Minibinder design against a Pvc16 N-terminal domain

The target is a Pvc16 N-terminal domain-containing protein from Pseudonocardiaceae, possibly a single domain of it. The site spans strands bearing R49, R61, R63, F112, S114 and S140, with neighbouring loops that include R56, T93, E109, P110 and D117.

Target sequence: MITEVDDALRLLLGRSLPEGTAVRLDPPKPTWQTERPSNVIDLFLFGLRGSGPEKRPAAHRCRLSYLVTAHAGKVVDEHLLLDRALRTVIFATTLPADCLAGSLAETGEPVFLSVSDHDPGDLWSNLGMPARAAFVVTVSAAYPPDDRMVH

Starting binder: MSRRERRILALQYGYQSFVSDDEAREEFEDVIVEYENDEDKEKSLEQLKEIFKKNGKEKEFEEFKKLLLQ

Here is the predicted structure of the unmutated complex.
């Protein structure tokens, strides 16, 4: 599931970003501001939790939280990349079917995608890093049922 | 358009109604599961209406309901 969501986000964002922009899964690094002359969007998975109705544990969903940052040679270019990524998330609402593979595709359930009301400022304090422009994406995906037990 | 595609559109519309409110979106997802699994859908539909109402989205509920029931 997790890697299937990672790949789906990379496909969705990759096709919406300027040619030559990399979409990586890298965590925040102390050396960010000196390492990257080329255009990058980083997706840092920092939160995983399950939720769902108590009476229907088989209907529980996994909620994945990603910190989205941009890196480029100039701040204006970083903001342009973030604008595109943010717009892509806001208007998608769900991961498109052509981005889904494996168990995500097999469930037939929508995979919801939204900008979280989570304040990224708290995350920078917890990491002990200077603040950088960022937003949080929440992905809500159904767990595949245990069909192997039914067969 | 298939029934599955119509369902997905309804869920997208409902989900989008709760801008910048993670809690409302999670509650919506939970009640949709109840709606889809209950023989008495009227109760779950009333629960959905209350979620929209308490978030000031009564107008959006009526459009959501049209999409859901088509």
């Amino acid at each position: 599931m997790i890697t299937e969501v990672d790949d789906a986000l990379r496909l969705l964002l990759g096709r919406s970003l300027p040619e030559g922009t990399a979409v990586r899964l890298d965590p925040p690094k102390p050396t960010w501001q000196t390492e990257r002359p080329s255009n990058v969007i980083d997706l840092f998975l920092f939160g995983l939790r399950g939720s769902g109705p108590e009476k229907r544990p088989a209907a529980h969903r996994c909620r994945l939280s990603y910190l989205v940052t941009a890196h480029a040679g100039k701040v204006v270019d970083e903001h342009l990349l973030l604008d595109r990524a943010l717009r892509t998330v806001i208007f998608a609402t769900t991961l498109p079917a052509d981005c889904l593979a494996g168990s995500l595709a097999e469930t037939g359930e929508p995979v919801f995608l939204s900008v979280s009301d989570h304040d990224p400022g708290d995350l920078w304090s917890n990491l002990g890093m200077p603040a950088r422009a960022a937003f949080v994406v929440t992905v809500s995906a159904a767990y595949p049922p245990d069909d192997r037990m039914v067969h | 358009m298939s029934r599955r595609e119509r369902r997905i559109l309804a869920l997208q519309y409902g989900y989008q109604s709760f801008v910048s409110d993670d809690e409302a979106r999670e509650e919506f997802e939970d009640v949709i599961v109840e709606y889809e699994n209950d023989e008495d859908k009227e109760k779950s539909l009333e629960q959905l209406k209350e979620i929209f109402k308490k978030n000031g989205k009564e107008k959006e509920f009526e459009e959501f309901k049209k999409l859901l029931l088509q």

The 70-residue binder meets the site mainly through helices 1 and 2. None of these binders has been made or assayed; all structures and effects on binding are predictions. Each mutant is built on and compared with the incumbent, the best design so far, and its changes are kept only if it takes over. Changed positions are always the binder's.

1. E29Q/I32F/E36Q alters helix 2. E29 forms salt bridges with target R61 and R63, lies against F112 and hydrogen-bonds to S140, while I32 and E36 have no lasting target contact. The mutant is expected to be a much weaker binder, and it cannot be placed reliably on the target. Losing the charge that complements the arginines is a plausible cause.

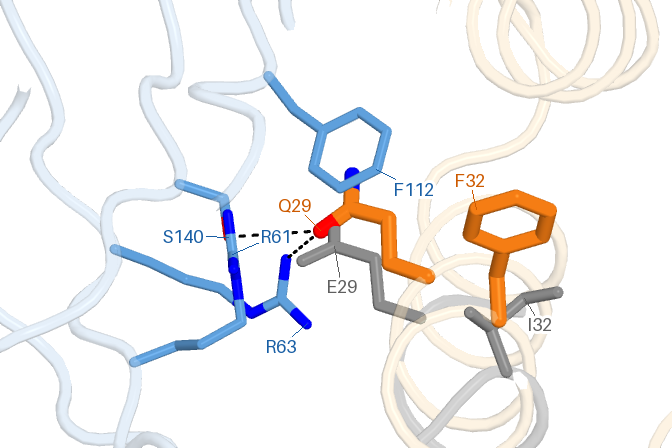
E29Q and I32F near target R61, R63, F112 and S140, with old side chains gray, new ones orange and target residues blue. Throughout, dashed lines are the polar contacts of just the one model drawn; the text goes by what most predictions agree on, which may be fewer bonds.

2. Q16H/S20R/E26A replaces a helix 1 hydrogen bond partner of target T93, a loop serine grazing target D117, and a helix 2 glutamate paired with target R49 and R63. The modelled interaction gets far weaker. No dependable bound structure emerges, but alanine cannot form the glutamate's salt bridges, which may explain part of the loss.

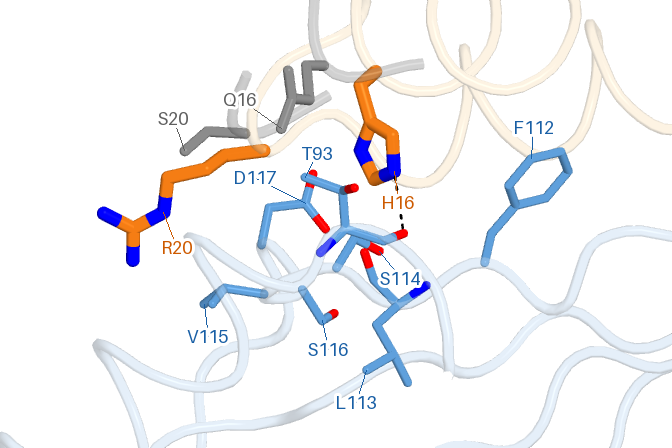
Q16H and S20R beside target T93, F112 and D117.

3. R4K/E29Q swaps a helix 1 arginine that just reaches target G108 and neutralizes the glutamate facing target R61 and R63. A much weaker binder is expected, with an uncertain binding position. Since R4K keeps its charge at a marginal contact, E29Q is the likelier cause.

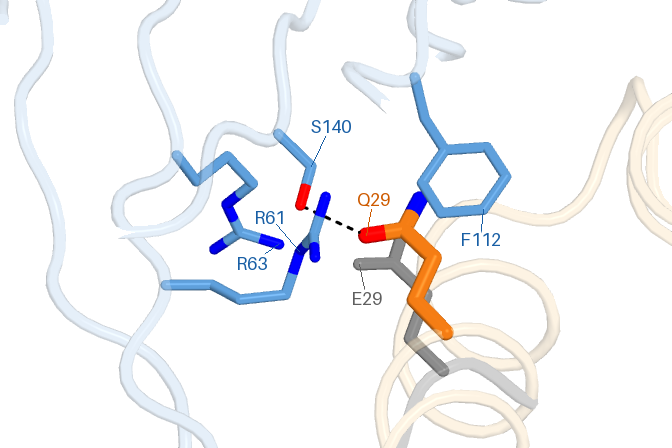
E29Q with target R61, R63, F112 and S140.

4. In Q12M/E26N/E34R, the old Q12 of helix 1 touches target T93 and hydrogen-bonds to T94. On helix 2, E26 pairs with target R49 and R63, and E34 with target R56. The modelled interaction weakens and no clear arrangement results. Removing two acids and adding an arginine probably suits this positive surface poorly.

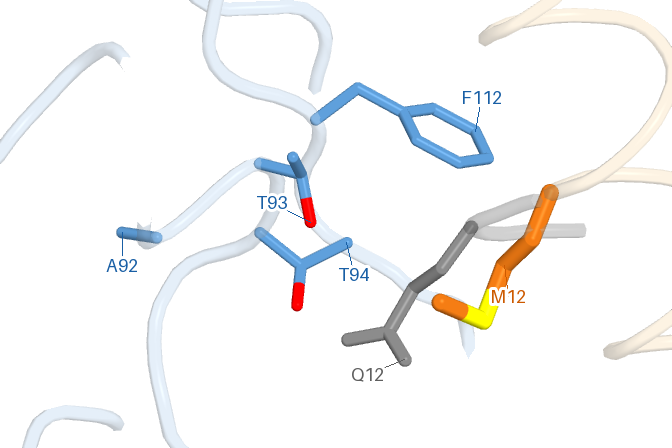
Q12M near target A92, T93, T94 and F112.

5. Q12K/E29Q changes the glutamine beside target T93 and T94 along with the glutamate at target R61 and R63. This mutant is expected to be a weaker binder. Its placement is unresolved; the missing E29 charge is again a suspect, although the lysine's effect cannot be separated from it.

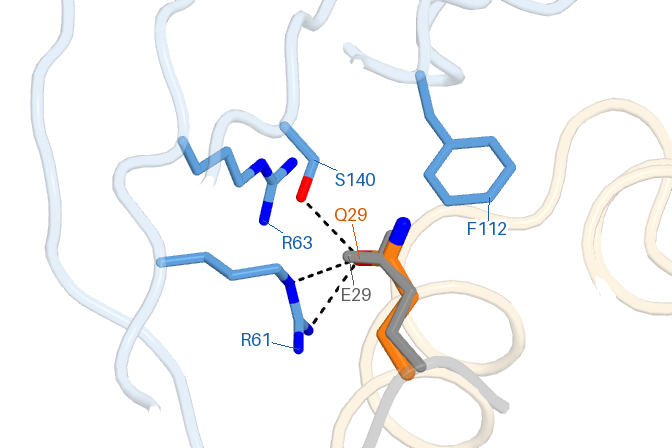
E29Q facing target R61, R63, F112 and S140.

6. E36Q/K66R involves residues in helices 2 and 4, neither in regular contact with the target. The modelled interaction gets weaker, and the binder has no well-defined position. The contacts do not explain this.

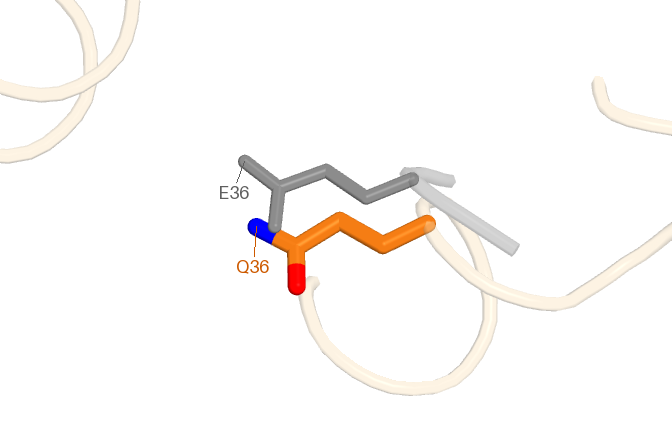
E36Q, with no target residue close enough to be drawn.

7. R7Y/Q12L/R25Y replaces three polar residues. In helix 1, R7 pairs with target E109 and Q12 hydrogen-bonds to target T94; in helix 2, R25 rests against target S114 and bonds to the V115 backbone. The mutant is expected to be a far weaker binder, and its bound geometry is doubtful. The more hydrophobic replacements may leave polar target groups without partners.

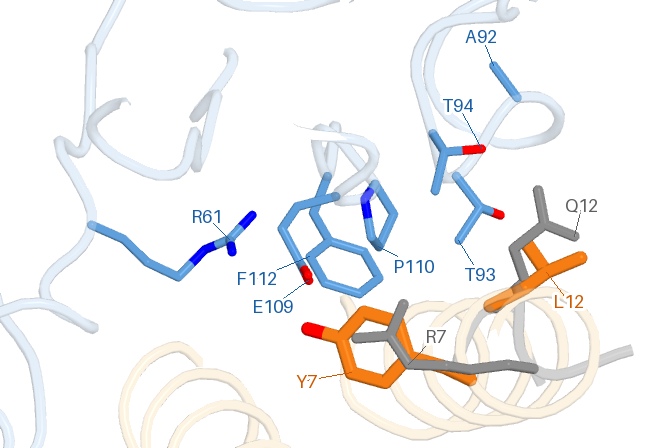
Q12L and R7Y laid onto the earlier design's pose, near target T93, T94, E109 and P110.

8. Q12K/Y15A/N37R changes the glutamine at target T93 and T94, a helix 1 tyrosine lying against target T93 and F112, and a helix 2 asparagine touching target R56. The modelled interaction becomes much stronger, and this mutant is the new incumbent. R37 forms a salt bridge with target E109, replacing the one from binder R7, and hydrogen-bonds to the target A59 backbone. K12 bonds to the target A92 backbone, A15 only grazes T93, and binder D30 gains a salt bridge with target R63. The long basic side chains probably reach new partners while the small alanine may let the helices resettle, but no change is isolated.

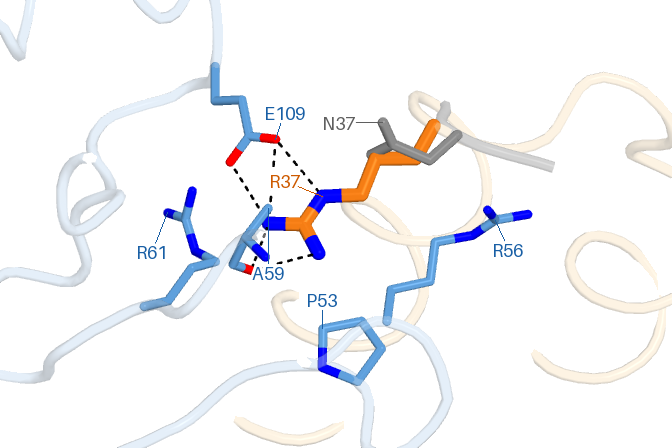
N37R, with the old binder laid onto the new pose, near target R56, A59, R61 and E109.

9. E29Q/E36Q neutralizes two helix 2 acids. In the incumbent, E29 pairs with target R63 and touches F112, while E36 has no persistent target partner. A weaker binder is expected. Q29 still touches F112 but offers R63 only a hydrogen bond, and Q36 brushes target P110. With shape preserved, the lost charge is the likely reason, though E36Q may contribute.

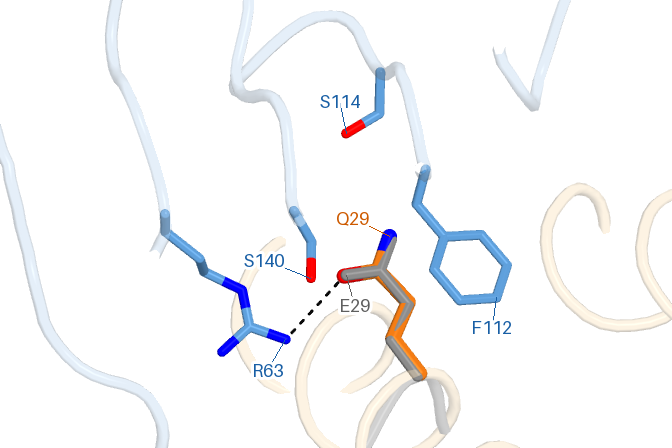
E29Q beside target R63, F112, S114 and S140.

10. L11I/R25L/Q47K alters a helix 1 leucine against target P110, the arginine now hydrogen-bonded to target S114, and a helix 3 glutamine with no regular target contact. The modelled interaction weakens sharply, leaving no trustworthy complex. Leucine at 25 cannot supply the side-chain hydrogen bond, which may matter along this polar stretch of strand.

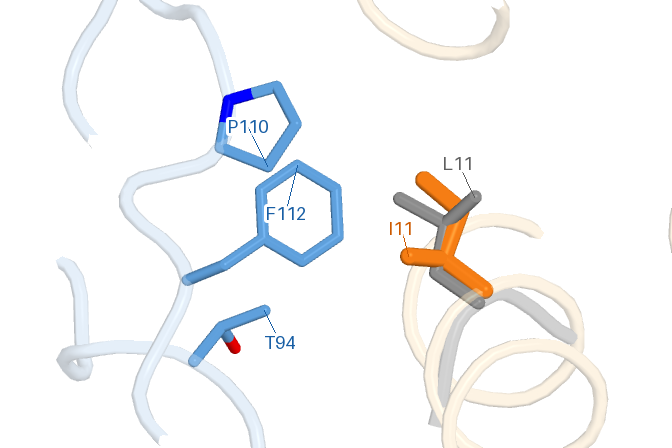
L11I near target T94, P110 and F112.

11. E34D/R37L shortens a helix 2 glutamate touching target P53 and replaces the arginine linked to target A59 and E109. The mutant is expected to be a much weaker binder. D34 loses touch with the target. L37 still lies against target R56 and A59 but makes neither the hydrogen bond nor the salt bridge. Binder R7 regains target E109, apparently without compensating, which suggests that position 37 needs more than bulk.

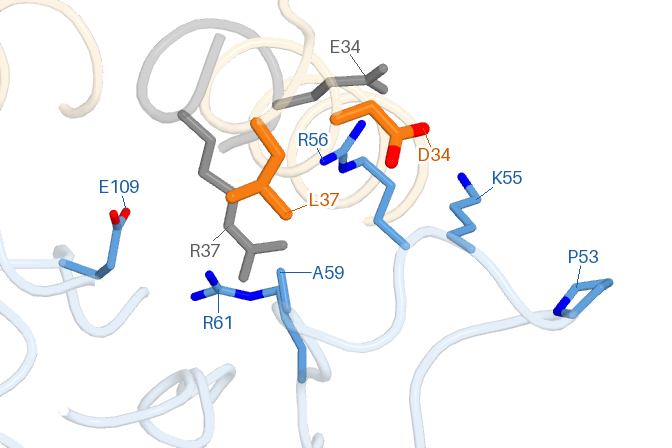
R37L and E34D among target P53, R56, A59, R61 and E109.

12. L11I/I32F reshapes two hydrophobic residues, L11 against target P110 and I32, which in this incumbent meets target F112. The modelled interaction gets stronger, so both changes pass into a new incumbent. I11 touches both P110 and F112, F32 lies against P110, and binder R7 gains a hydrogen bond to the target G108 backbone. Better coverage of this nonpolar patch is the likely benefit. Each change appeared earlier in a weaker mutant, so a combination's result need not apply to its parts.

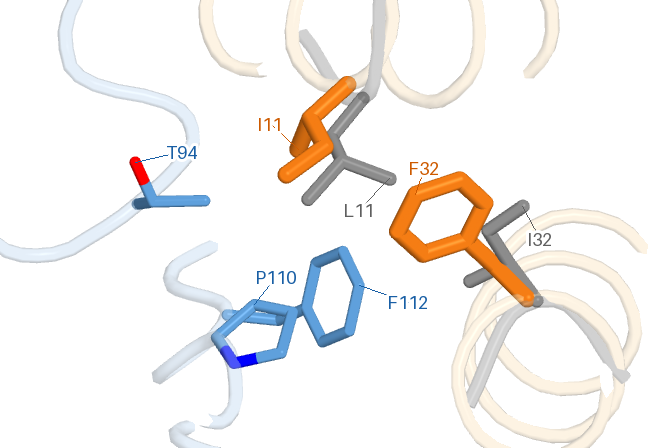
L11I and I32F around target T94, P110 and F112.

13. I11L/R25Y/R37E changes the isoleucine on target P110 and F112, the arginine against target S114, and the arginine that pairs with target E109 while sitting near R61. A far weaker binder is expected, with no settled binding mode. Glutamate at 37 might suit R61 but would probably repel E109, and the other two changes may add to the loss.

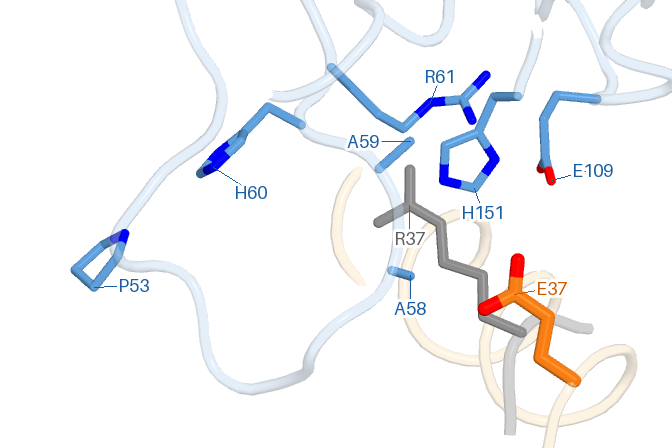
R37E near target A59, H60, R61 and E109.

14. D21Q/E29K replaces a loop aspartate at the fringe of target D117 and the glutamate paired with target R63. The modelled interaction gets much weaker. The mutant's position is uncertain, but a lysine facing R63 would turn attraction into repulsion, probably outweighing any relief from removing an acid near D117.

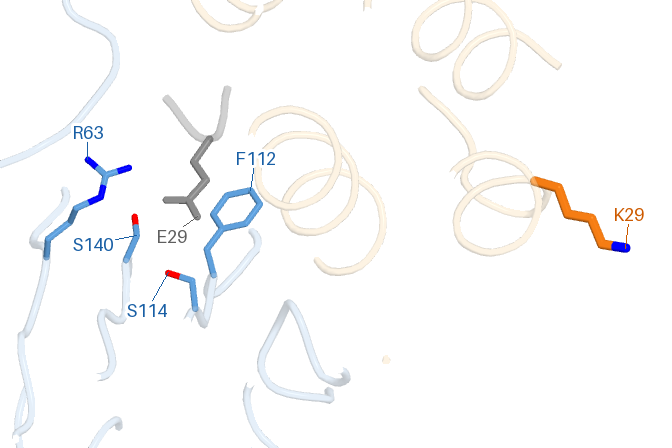
E29K laid onto the earlier design's pose, beside target R63, F112, S114 and S140.

15. E29Y/R37Y puts tyrosines in place of the helix 2 residues paired with target R63 and E109, respectively. This mutant is expected to be a much weaker binder, and no convincing complex forms. Aromatic surface seems a poor substitute for the two salt bridges.

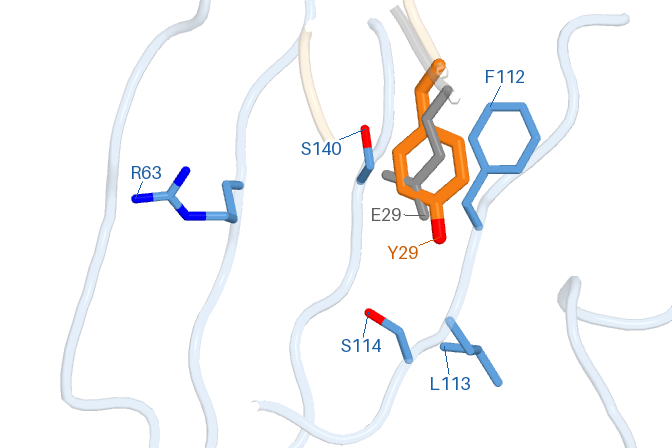
E29Y near target R63, F112, S114 and S140.

16. I8L/S20G/V33Y changes a helix 1 isoleucine with no lasting target contact, the loop serine skimming target D117, and a helix 2 valine against target R61. The modelled interaction strengthens, and the mutant becomes the incumbent. Y33 contacts target R61, E109, P110, F112, A141 and A142, and hydrogen-bonds to the backbones of P110 and S140. Binder A15 and F28 also come against target F112, while L8 and G20 stay marginal. Tyrosine probably fills space that valine left open, though it is not tried alone.

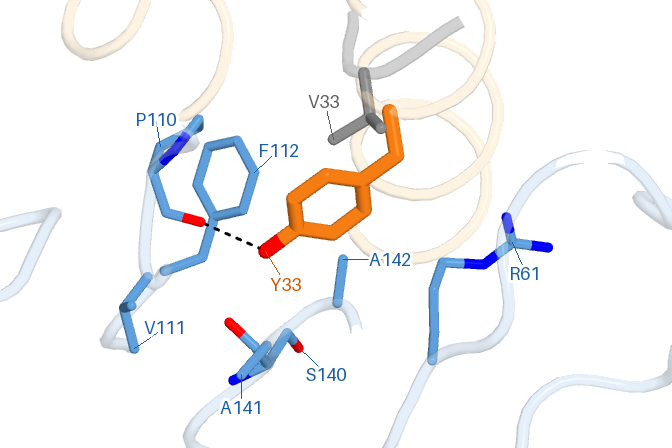
V33Y among target R61, P110, F112, S140, A141 and A142.

The best design overall is mutant 16, which carries I8L/L11I/Q12K/Y15A/S20G/I32F/V33Y/N37R. It has a confidently modelled interface and is expected to be a much stronger binder than the start.

Final binder: MSRRERRLLAIKYGAQSFVGDDEAREEFEDVFYEYERDEDKEKSLEQLKEIFKKNGKEKEFEEFKKLLLQ

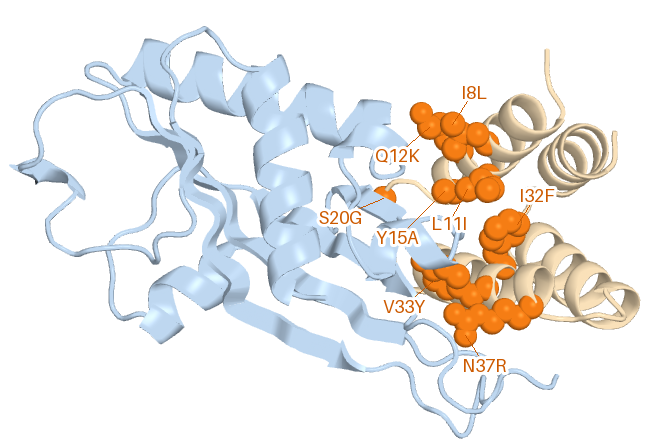
The whole final complex, with the target pale blue, the binder pale orange and side chains that differ from the start as orange spheres.

The predictions favor a binder that matches the target's charges and covers its nonpolar patch, although every inference here comes from combined changes. Acids at binder positions 26, 29 and 30 complement target R49, R61 and R63, and arginine at 37 reaches target E109. Binder I11, A15, F28 and F32 cover target P110 and F112, alongside a tyrosine at 33 that combines a broad ring with hydrogen bonding to the target backbone. At the edges, polar binder residues K12 and Q16 meet target A92 and T93, while D22 and R25 meet target S116 and S114.

The predictions argue against neutralizing or reversing E26 or E29, putting leucine or tyrosine at 25, and replacing R37 with an uncharged or acidic residue. Every mutant containing one of those changes is expected to be a weaker binder than its incumbent.